# Side-chain preferences at an antibody interface with a Halorubellus protein

A leucine projects from a helix of the target, a halobacterial output domain-containing protein from Halorubellus, and meets both chains of an antibody Fv. Nearby runs a stretch rich in leucine, proline and acidic residues.

Target, possibly one domain of the protein: MNAPSFEPTFDADDGRYHLECSWDGRDQPGLVVIQAVADVLGRDPLDLEPLQATVDVDALTKLLTRHETPSLLVTFEYADATVTIDRSGSVTIDPD

Starting Fv: VH: EVQLLQSGAELVRPGALVKLSCKASGFPITSSALHWVKQRPEQGLEWFGWIIQYHGAEIYDPKFQGKASITADTSSNTAYLQLSSLTSEDTAVYYCAGQGYRESDLDYWGQGTSVTVSS VL: DVLMTQTPLSLPVSLGDQASISCRSSQSVSRRRRSRYLEWYLQKPGQSPKLLIYKTSNRASGVPDRFSGSGSGTDFTLKISRVEAEDLGVYYCFQNDFFFQTFGGGTKLEIK

Computed backbone of the complex, before any changes:
């Protein structure tokens, strides 16, 4: 059993990085955001600016996991990137 | 001076619940990650989770999922480890260890709390 | 899960000997875009563990220069050039990753 890999894939058509997750499985939204942004920026997750200073991590998790419908999309700036995350498990990272 | 002071020894019965504390002084837990490490009698060190307060994250080793709950109270600068459904396998010394924001090592260790589960 | 395998489990020495302890990871400790850290800890009898080496090869404050760490990928080594009585105890390697936090099984350094 391996720890999850949150290695985003670059899409040349939109110039952004994408990955797919499952919020009803082992993937936690806050951890995914931290690891994915760190991977895109080539930085240590422990050195990124505090995620709690950017978003309420518990609230984000509740928003993404509480309801099966309607659709929900959350966008915010974190570290040197723009993060978009939705209930389907889609995560998009746009580096500055 | 940076210190982690852990709560006193516990003697408990199987099936009980125990909550251990780890009070930080000399640094705020809001800018820290606090690890919990288990050591059974005459055994090695086992990492089983941490709370990364500045990221709002708690991560557990899968084999301790459901057994342990790691929390923190920023107003008292204290981290907590709660263990449920205790068995003899939980008899151990439990350490808390801290690392600060932008630090990569377990630089500060508590003195350990002994938990004995006996029938 | 990442497994950290230390060898030997027990290392009897005479004072003044050189000692070498190996730690092997089941997965690479280094990743392409960021470093992962391998640390070494010493636990003396009745004490909490103490940091010796961080970031694979950096000595912690107050650690004598007879301790050196090296390695990369999956293979790491701690060397003690001349063992002193204060060096006796159990040595642990530790993988410090965001998800992969794992101690090795330990190596007991003891007098022959």
């Amino acid at each position: 059993m391996n720890a999850p890999s949150f290695e985003p894939t670059f899409d040349a058509d939109d110039g952004r990085y994408h990955l797919e997750c499952s919020w009803d499985g082992r993937d936690q939204p806050g951890l995914v955001v931290i690891q994915a942004v760190a991977d895109v920026l080539g930085r240590d997750p422990l050195d990124l600016e505090p995620l709690q200073a950017t978003v309420d991590v518990d609230a984000l998790t509740k928003l993404l996991t509480r309801h099966e419908t309607p659709s929900l999309l959350v966008t915010f700036e974190y570290a040197d990137a723009t993060v978009t995350i939705d209930r389907s498990g889609s995560v998009t990272i746009d580096p500055d | 001076e940076v210190q982690l002071l852990q709560s006193g020894a516990e003697l408990v019965r199987p099936g009980a619940l125990v909550k251990l504390s780890c009070k930080a002084s000399g640094f705020p837990i809001t800018s820290s990650a606090l690890h919990w490490v288990k050591q059974r009698p005459e055994q090695g060190l086992e990492w089983f989770g941490w709370i990364i307060q500045y990221h709002g994250a708690e991560i557990y080793d899968p084999k301790f999922q459901g057994k342990a709950s790691i929390t923190a109270d920023t107003s008292s600068n204290t981290a907590y480890l709660q263990l449920s459904s205790l068995t003899s396998e939980d008899t151990a010394v439990y350490y808390c260890a801290g690392q600060g924001y932008r630090e990569s090592d377990l630089d500060y260790w508590g003195q350990g709390t002994s938990v004995t589960v006996s029938s | 899960d990442v497994l950290m395998t230390q060898t030997p489990l027990s290392l009897p020495v005479s004072l003044g000997d050189q000692a070498s302890i190996s730690c092997r990871s089941s997965q690479s400790v280094s990743r392409r875009r960021r470093s992962r850290y391998l640390e070494w800890y010493l636990q003396k009898p009745g004490q909490s563990p103490k940091l010796l080496i961080y970031k694979t090869s950096n000595r912690a404050s107050g650690v004598p220069d007879r301790f050196s760490g090296s390695g990369s990928g999956t293979d790491f080594t701690l060397k003690i050039s001349r063992v002193e009585a204060e060096d006796l105890g159990v040595y642990y390697c530790f993988q410090n990753d965001f998800f992969f936090q794992t101690f090795g099984g330990g190596t007991k350094l003891e007098i022959k």

All structures and binding effects described here are computed, and none has been tested by experiment. Numbering is sequential along each chain. Each variant is built on and compared with the template, meaning the best design so far.

## The heavy-chain and light-chain loops

The first variant carries heavy-chain H55->Q in CDR-H2. The histidine lies against target I34, L48 and P50 and hydrogen-bonds to the backbone of P45 and L51. Computed binding goes down, and the starting design remains the template. The variant has no reliably modeled placement on the target. Glutamine can also form hydrogen bonds, but probably lacks the ring's fit among these nonpolar residues.

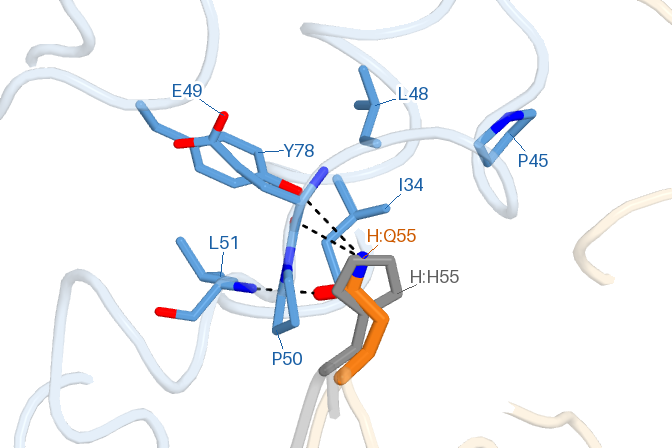
Heavy-chain H55->Q near target I34, P45, L48, P50 and L51, with the old side chain gray, the new one orange and target residues blue. In every panel, a dashed line is a polar contact in that particular model; only those that persist from model to model count as bonds in the text.

Heavy-chain R102->E reverses a charge in CDR-H3, where the arginine touches target D47, bonds to its backbone and sits near the like-charged target R43. Computed binding is essentially unchanged, and the swap is not kept. The glutamate makes no lasting contact, and the Fv shifts, with heavy-chain Y54 exchanging a hydrogen bond to the target L46 backbone for one to L48. Relief of repulsion may offset the lost D47 contact.

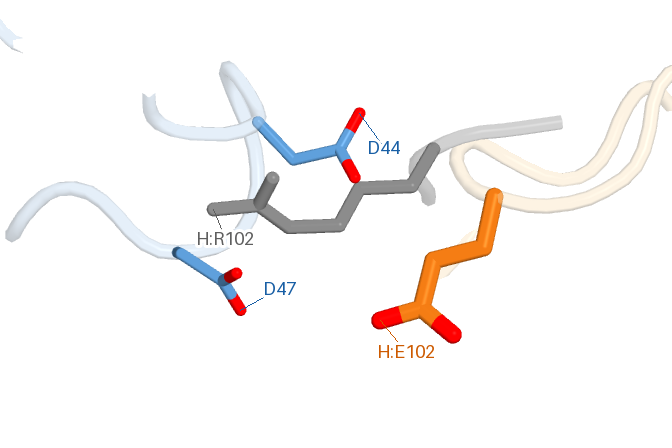
Heavy-chain R102->E near target D44 and D47, with the old binder overlaid on the new pose.

Light-chain R33->D and F99->V come together. R33, in CDR-L1, touches target D39 and bonds to the backbone of D39 and V40, while F99, in CDR-L3, rests against target F6, L31 and Q35. The pair lowers computed binding and is discarded. Its docking is uncertain. Repulsion from target D39 and reduced nonpolar coverage are both plausible causes, but cannot be separated.

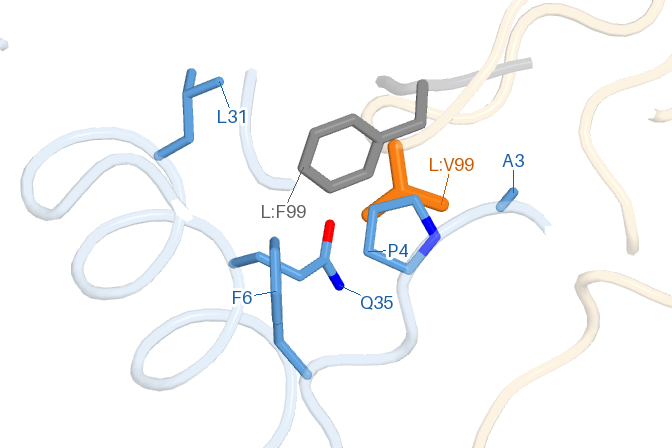
Light-chain F99->V near target F6, L31 and Q35.

The next variant combines heavy-chain I52->P and Y101->W. I52 only grazes target L46, whereas Y101 contacts target L48 and P50 and bonds to the L48 backbone. Computed binding falls, leaving the template as it is. No dependable arrangement emerges. Proline might distort CDR-H2, or tryptophan might fit poorly in the tyrosine's place.

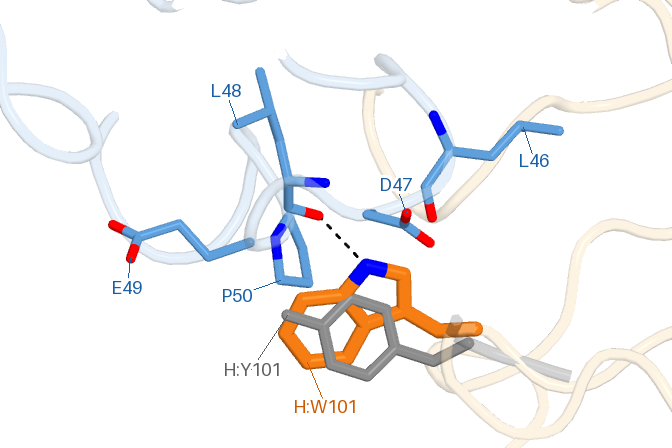
Heavy-chain Y101->W beside target L46 through P50.

Heavy-chain Y54->E and Y101->I replace two tyrosines that touch target P50. Y101 also meets target L48, while Y54 bonds to the target L46 backbone and pairs its own backbone with L51 and Q52. With both changed, computed binding goes down, and neither is retained. The new contacts are unresolved. Lost aromatic packing could be responsible, as could added negative charge beside an acidic surface.

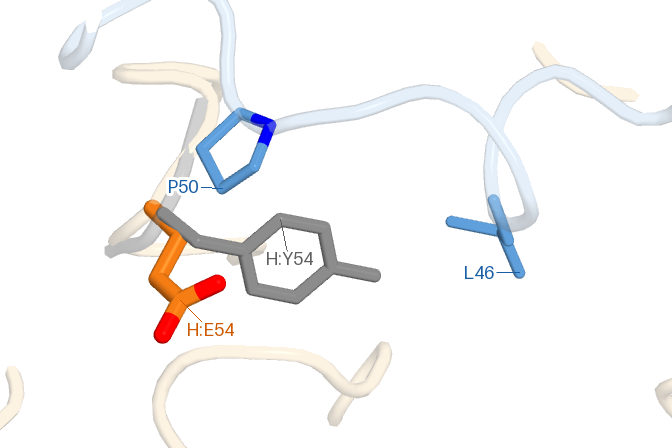
Heavy-chain Y54->E near target L46 and P50.

Light-chain R36->L changes a CDR-L1 arginine with no persistent target contact. Computed binding drops, so the arginine stays. The variant cannot be placed with confidence, and direct contacts do not explain the loss. An effect on loop shape or on long-range attraction to the acidic target is possible.

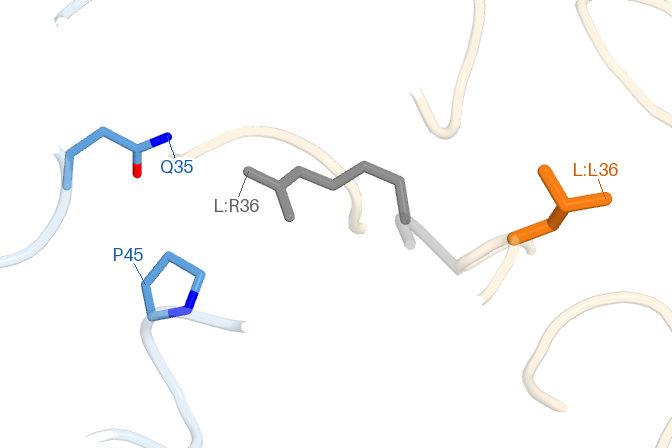
Light-chain R36->L near target Q35 and P45, with the variant overlaid on the earlier pose.

## CDR-H2 and the facing helix

Heavy-chain A57->L enlarges a side chain that touches target L31, the leucine shared by both chains. Computed binding goes up, and this variant becomes the template. The new leucine spans target G30, L31 and I34, suggesting that it fills nonpolar space left open by alanine. Its neighbors also adjust: heavy-chain Q53 gains a backbone hydrogen bond to target Q52, while heavy-chain W50 loses contact with target L46.

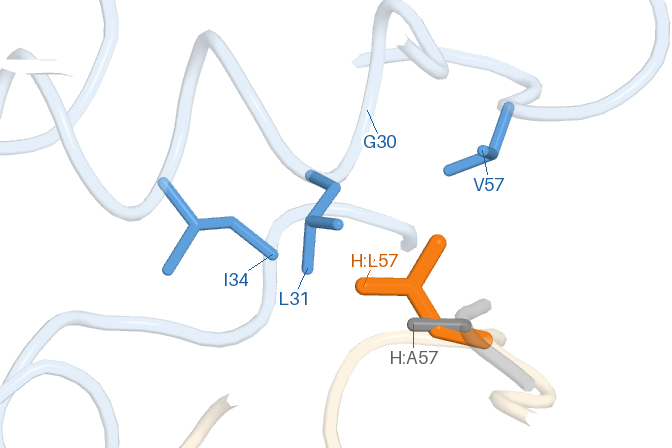
Heavy-chain A57->L near target G30, L31, I34 and V57.

On this template, heavy-chain H55->R is paired with heavy-chain L57->Y. The histidine now contacts target I34, P50 and L51 and bonds to the backbone of P45, L51 and Q52, while the leucine covers target G30, L31 and I34. Computed binding goes down sharply, and both swaps are dropped. No trustworthy complex is obtained. Either larger side chain could crowd the site.

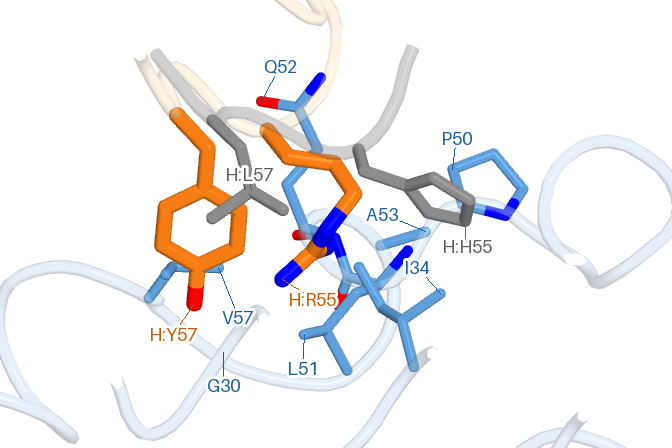
Heavy-chain H55->R and L57->Y near target G30, I34, P50, L51 and Q52, with the variant overlaid on the earlier pose.

Heavy-chain L57->Y is then made alone, replacing the same contact with target G30, L31 and I34. The fall in computed binding is large, and leucine is retained. Although the geometry is uncertain, a long, rigid ring with a polar tip probably fits poorly against the helix. Because this swap suffices for a large loss, the preceding variant says little about arginine at heavy-chain 55.

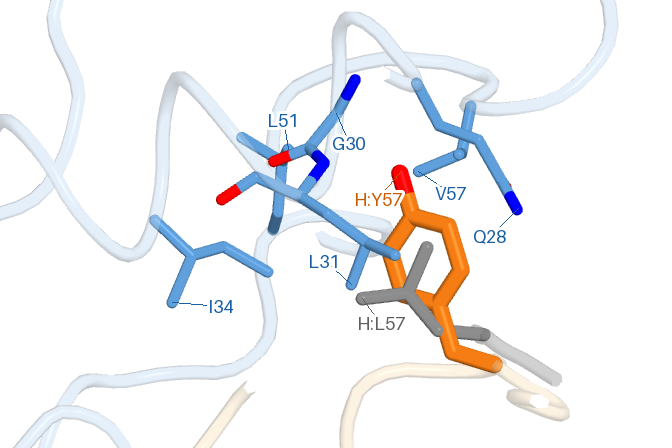
Heavy-chain L57->Y near target Q28, G30, L31 and I34.

Heavy-chain G56->Y accompanies light-chain Y37->T. The glycine lightly brushes target Q52 and V57, and the light-chain tyrosine has no stable contact. Computed binding decreases, and the template stands. The new heavy-chain tyrosine leans on target Q52, but heavy-chain Q53 and Y54 lose hydrogen bonds to that residue, and Y54 also loses its bond to target L48. Glycine may permit a loop shape that supports these bonds, although the light-chain swap could contribute.

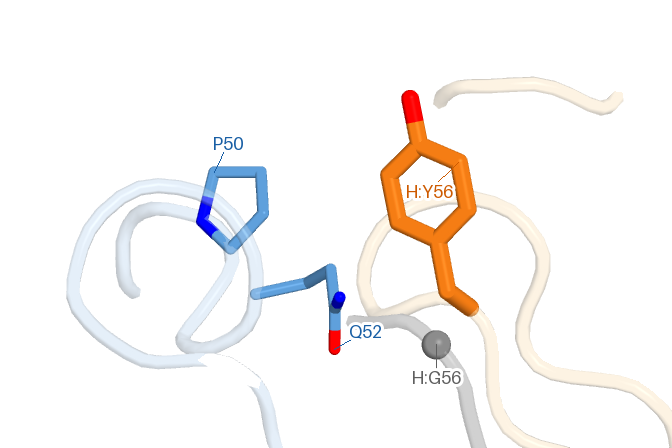
Heavy-chain G56->Y near target P50 and Q52.

Another variant joins heavy-chain L57->P, at the contact with target G30, L31 and I34, to light-chain Y37->Q, at a position without a steady partner. Computed binding falls steeply, and neither swap carries forward. The binding mode is left undefined. Proline would shorten the side chain's reach and constrain the backbone, a likely cause that this pair does not isolate.

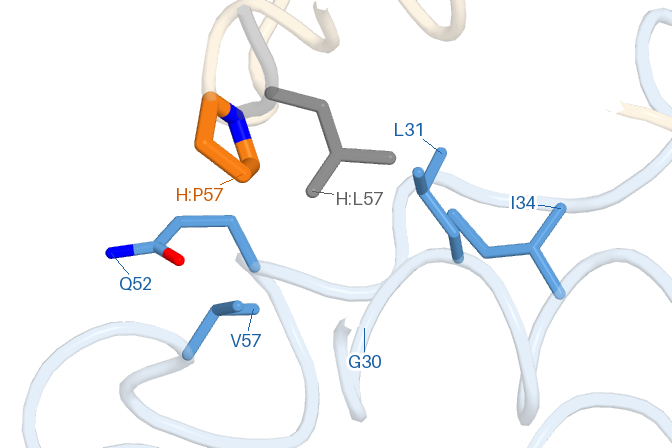
Heavy-chain L57->P near target G30, L31, I34, Q52 and V57.

Heavy-chain H55->Q recurs, now with leucine at heavy-chain 57. The histidine sits among target I34, P50 and L51, bonded to the backbone of P45, L51 and Q52. Computed binding goes far down, so histidine remains. Again the Fv has no well-defined position. The neighboring leucine apparently cannot make up for the ring's combination of packing and hydrogen bonding.

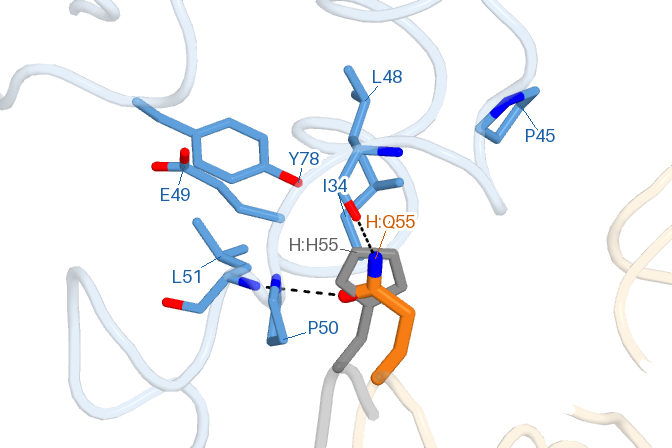
Heavy-chain H55->Q near target I34, P45, P50, L51 and Y78.

## CDR-L3, CDR-H3 and CDR-H1

Light-chain F98->M replaces a ring lying against target L31, I34 and P45. Computed binding holds about level, and the template keeps phenylalanine. Methionine reaches only target L31, but the Fv shifts, bringing heavy-chain W50 onto target L31 and heavy-chain I59 onto target Q28 as light-chain contacts with the target's N-terminus are lost. The gains and losses appear to balance.

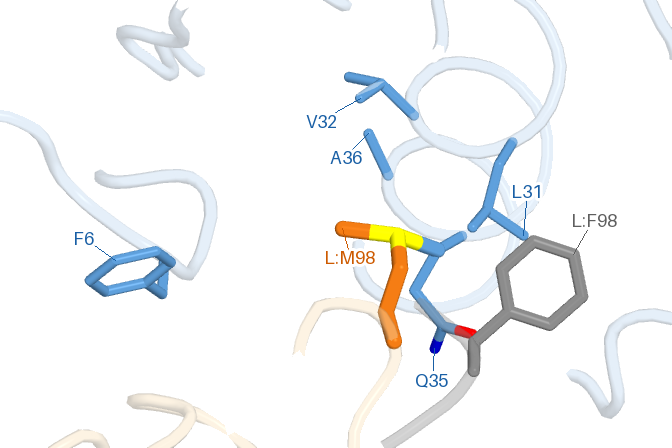
Light-chain F98->M near target F6, L31, V32 and Q35, with the old binder overlaid on the new pose.

Heavy-chain Y101->R is combined with light-chain F99->Y. In this template Y101 has no consistent target contact, while F99 touches target F6, L31 and Q35. Computed binding rises, and both swaps enter the template. The arginine forms a salt bridge with target D47, and the tyrosine preserves the phenylalanine's contacts while adding target V32. Charge complementarity and broader packing could each help, so neither swap can be credited alone.

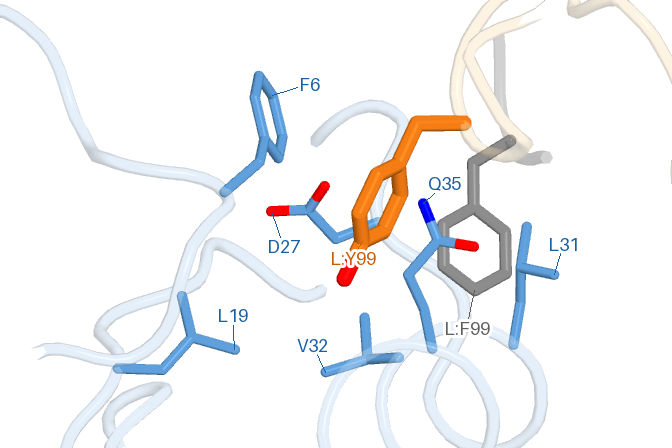
Light-chain F99->Y near target F6, D27, L31, V32 and Q35, with the old binder overlaid on the new pose.

Heavy-chain S32->A removes a hydroxyl from a CDR-H1 residue that makes no sustained target contact. Computed binding goes up, and the swap is kept. Alanine has no steady partner either, but light-chain F98 regains contact with target L46, and the hydrogen bond from heavy-chain Y54 returns from the target L48 backbone to L46. The benefit seems indirect, perhaps arising from how adjacent loops settle.

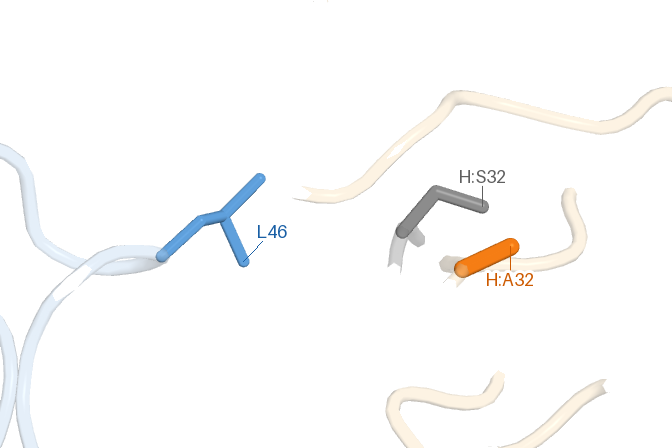
Heavy-chain S32->A with target L46.

## The assembled interface

The best design carries heavy-chain S32->A, A57->L and Y101->R with light-chain F99->Y. Its computed binding is far above that of the starting Fv, and its interface is modeled with moderate confidence.

Resulting Fv: VH: EVQLLQSGAELVRPGALVKLSCKASGFPITSAALHWVKQRPEQGLEWFGWIIQYHGLEIYDPKFQGKASITADTSSNTAYLQLSSLTSEDTAVYYCAGQGRRESDLDYWGQGTSVTVSS VL: DVLMTQTPLSLPVSLGDQASISCRSSQSVSRRRRSRYLEWYLQKPGQSPKLLIYKTSNRASGVPDRFSGSGSGTDFTLKISRVEAEDLGVYYCFQNDFYFQTFGGGTKLEIK

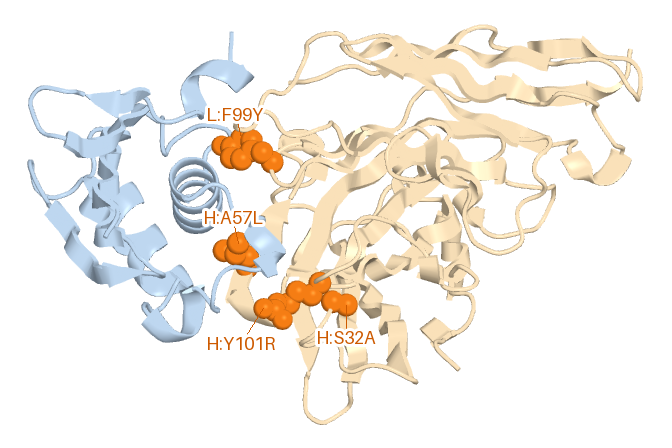
The whole final complex, with the target pale blue, the binder pale orange and side chains that differ from the start as orange spheres.

The predictions favor nonpolar coverage of target L31 and I34. Leucine is the best residue tried at heavy-chain 57, supported by heavy-chain I59 and light-chain F98, where methionine is tolerated. An aromatic ring appears to suit light-chain 99, whose tyrosine in the final model covers target F6, L31 and V32 and hydrogen-bonds to D27.

Along target P45 to L51, the favored side chains both pack and bond to exposed backbone, as heavy-chain H55 and Y54 do. At the acidic rim, the models favor arginine, although the pairings vary. In the final complex, heavy-chain R102 holds the salt bridge to target D47, heavy-chain R101 bonds to the target L46 backbone, and light-chain R31 pairs with target D39. Behind the contacts, alanine is preferred to serine at heavy-chain 32.

The predictions argue most directly against glutamine at heavy-chain 55, tyrosine at heavy-chain 57 and leucine at light-chain 36. Proline in CDR-H2, bulk at heavy-chain 56, and acidic residues at heavy-chain 54 or light-chain 33 also look unfavorable, though that evidence comes only from paired swaps.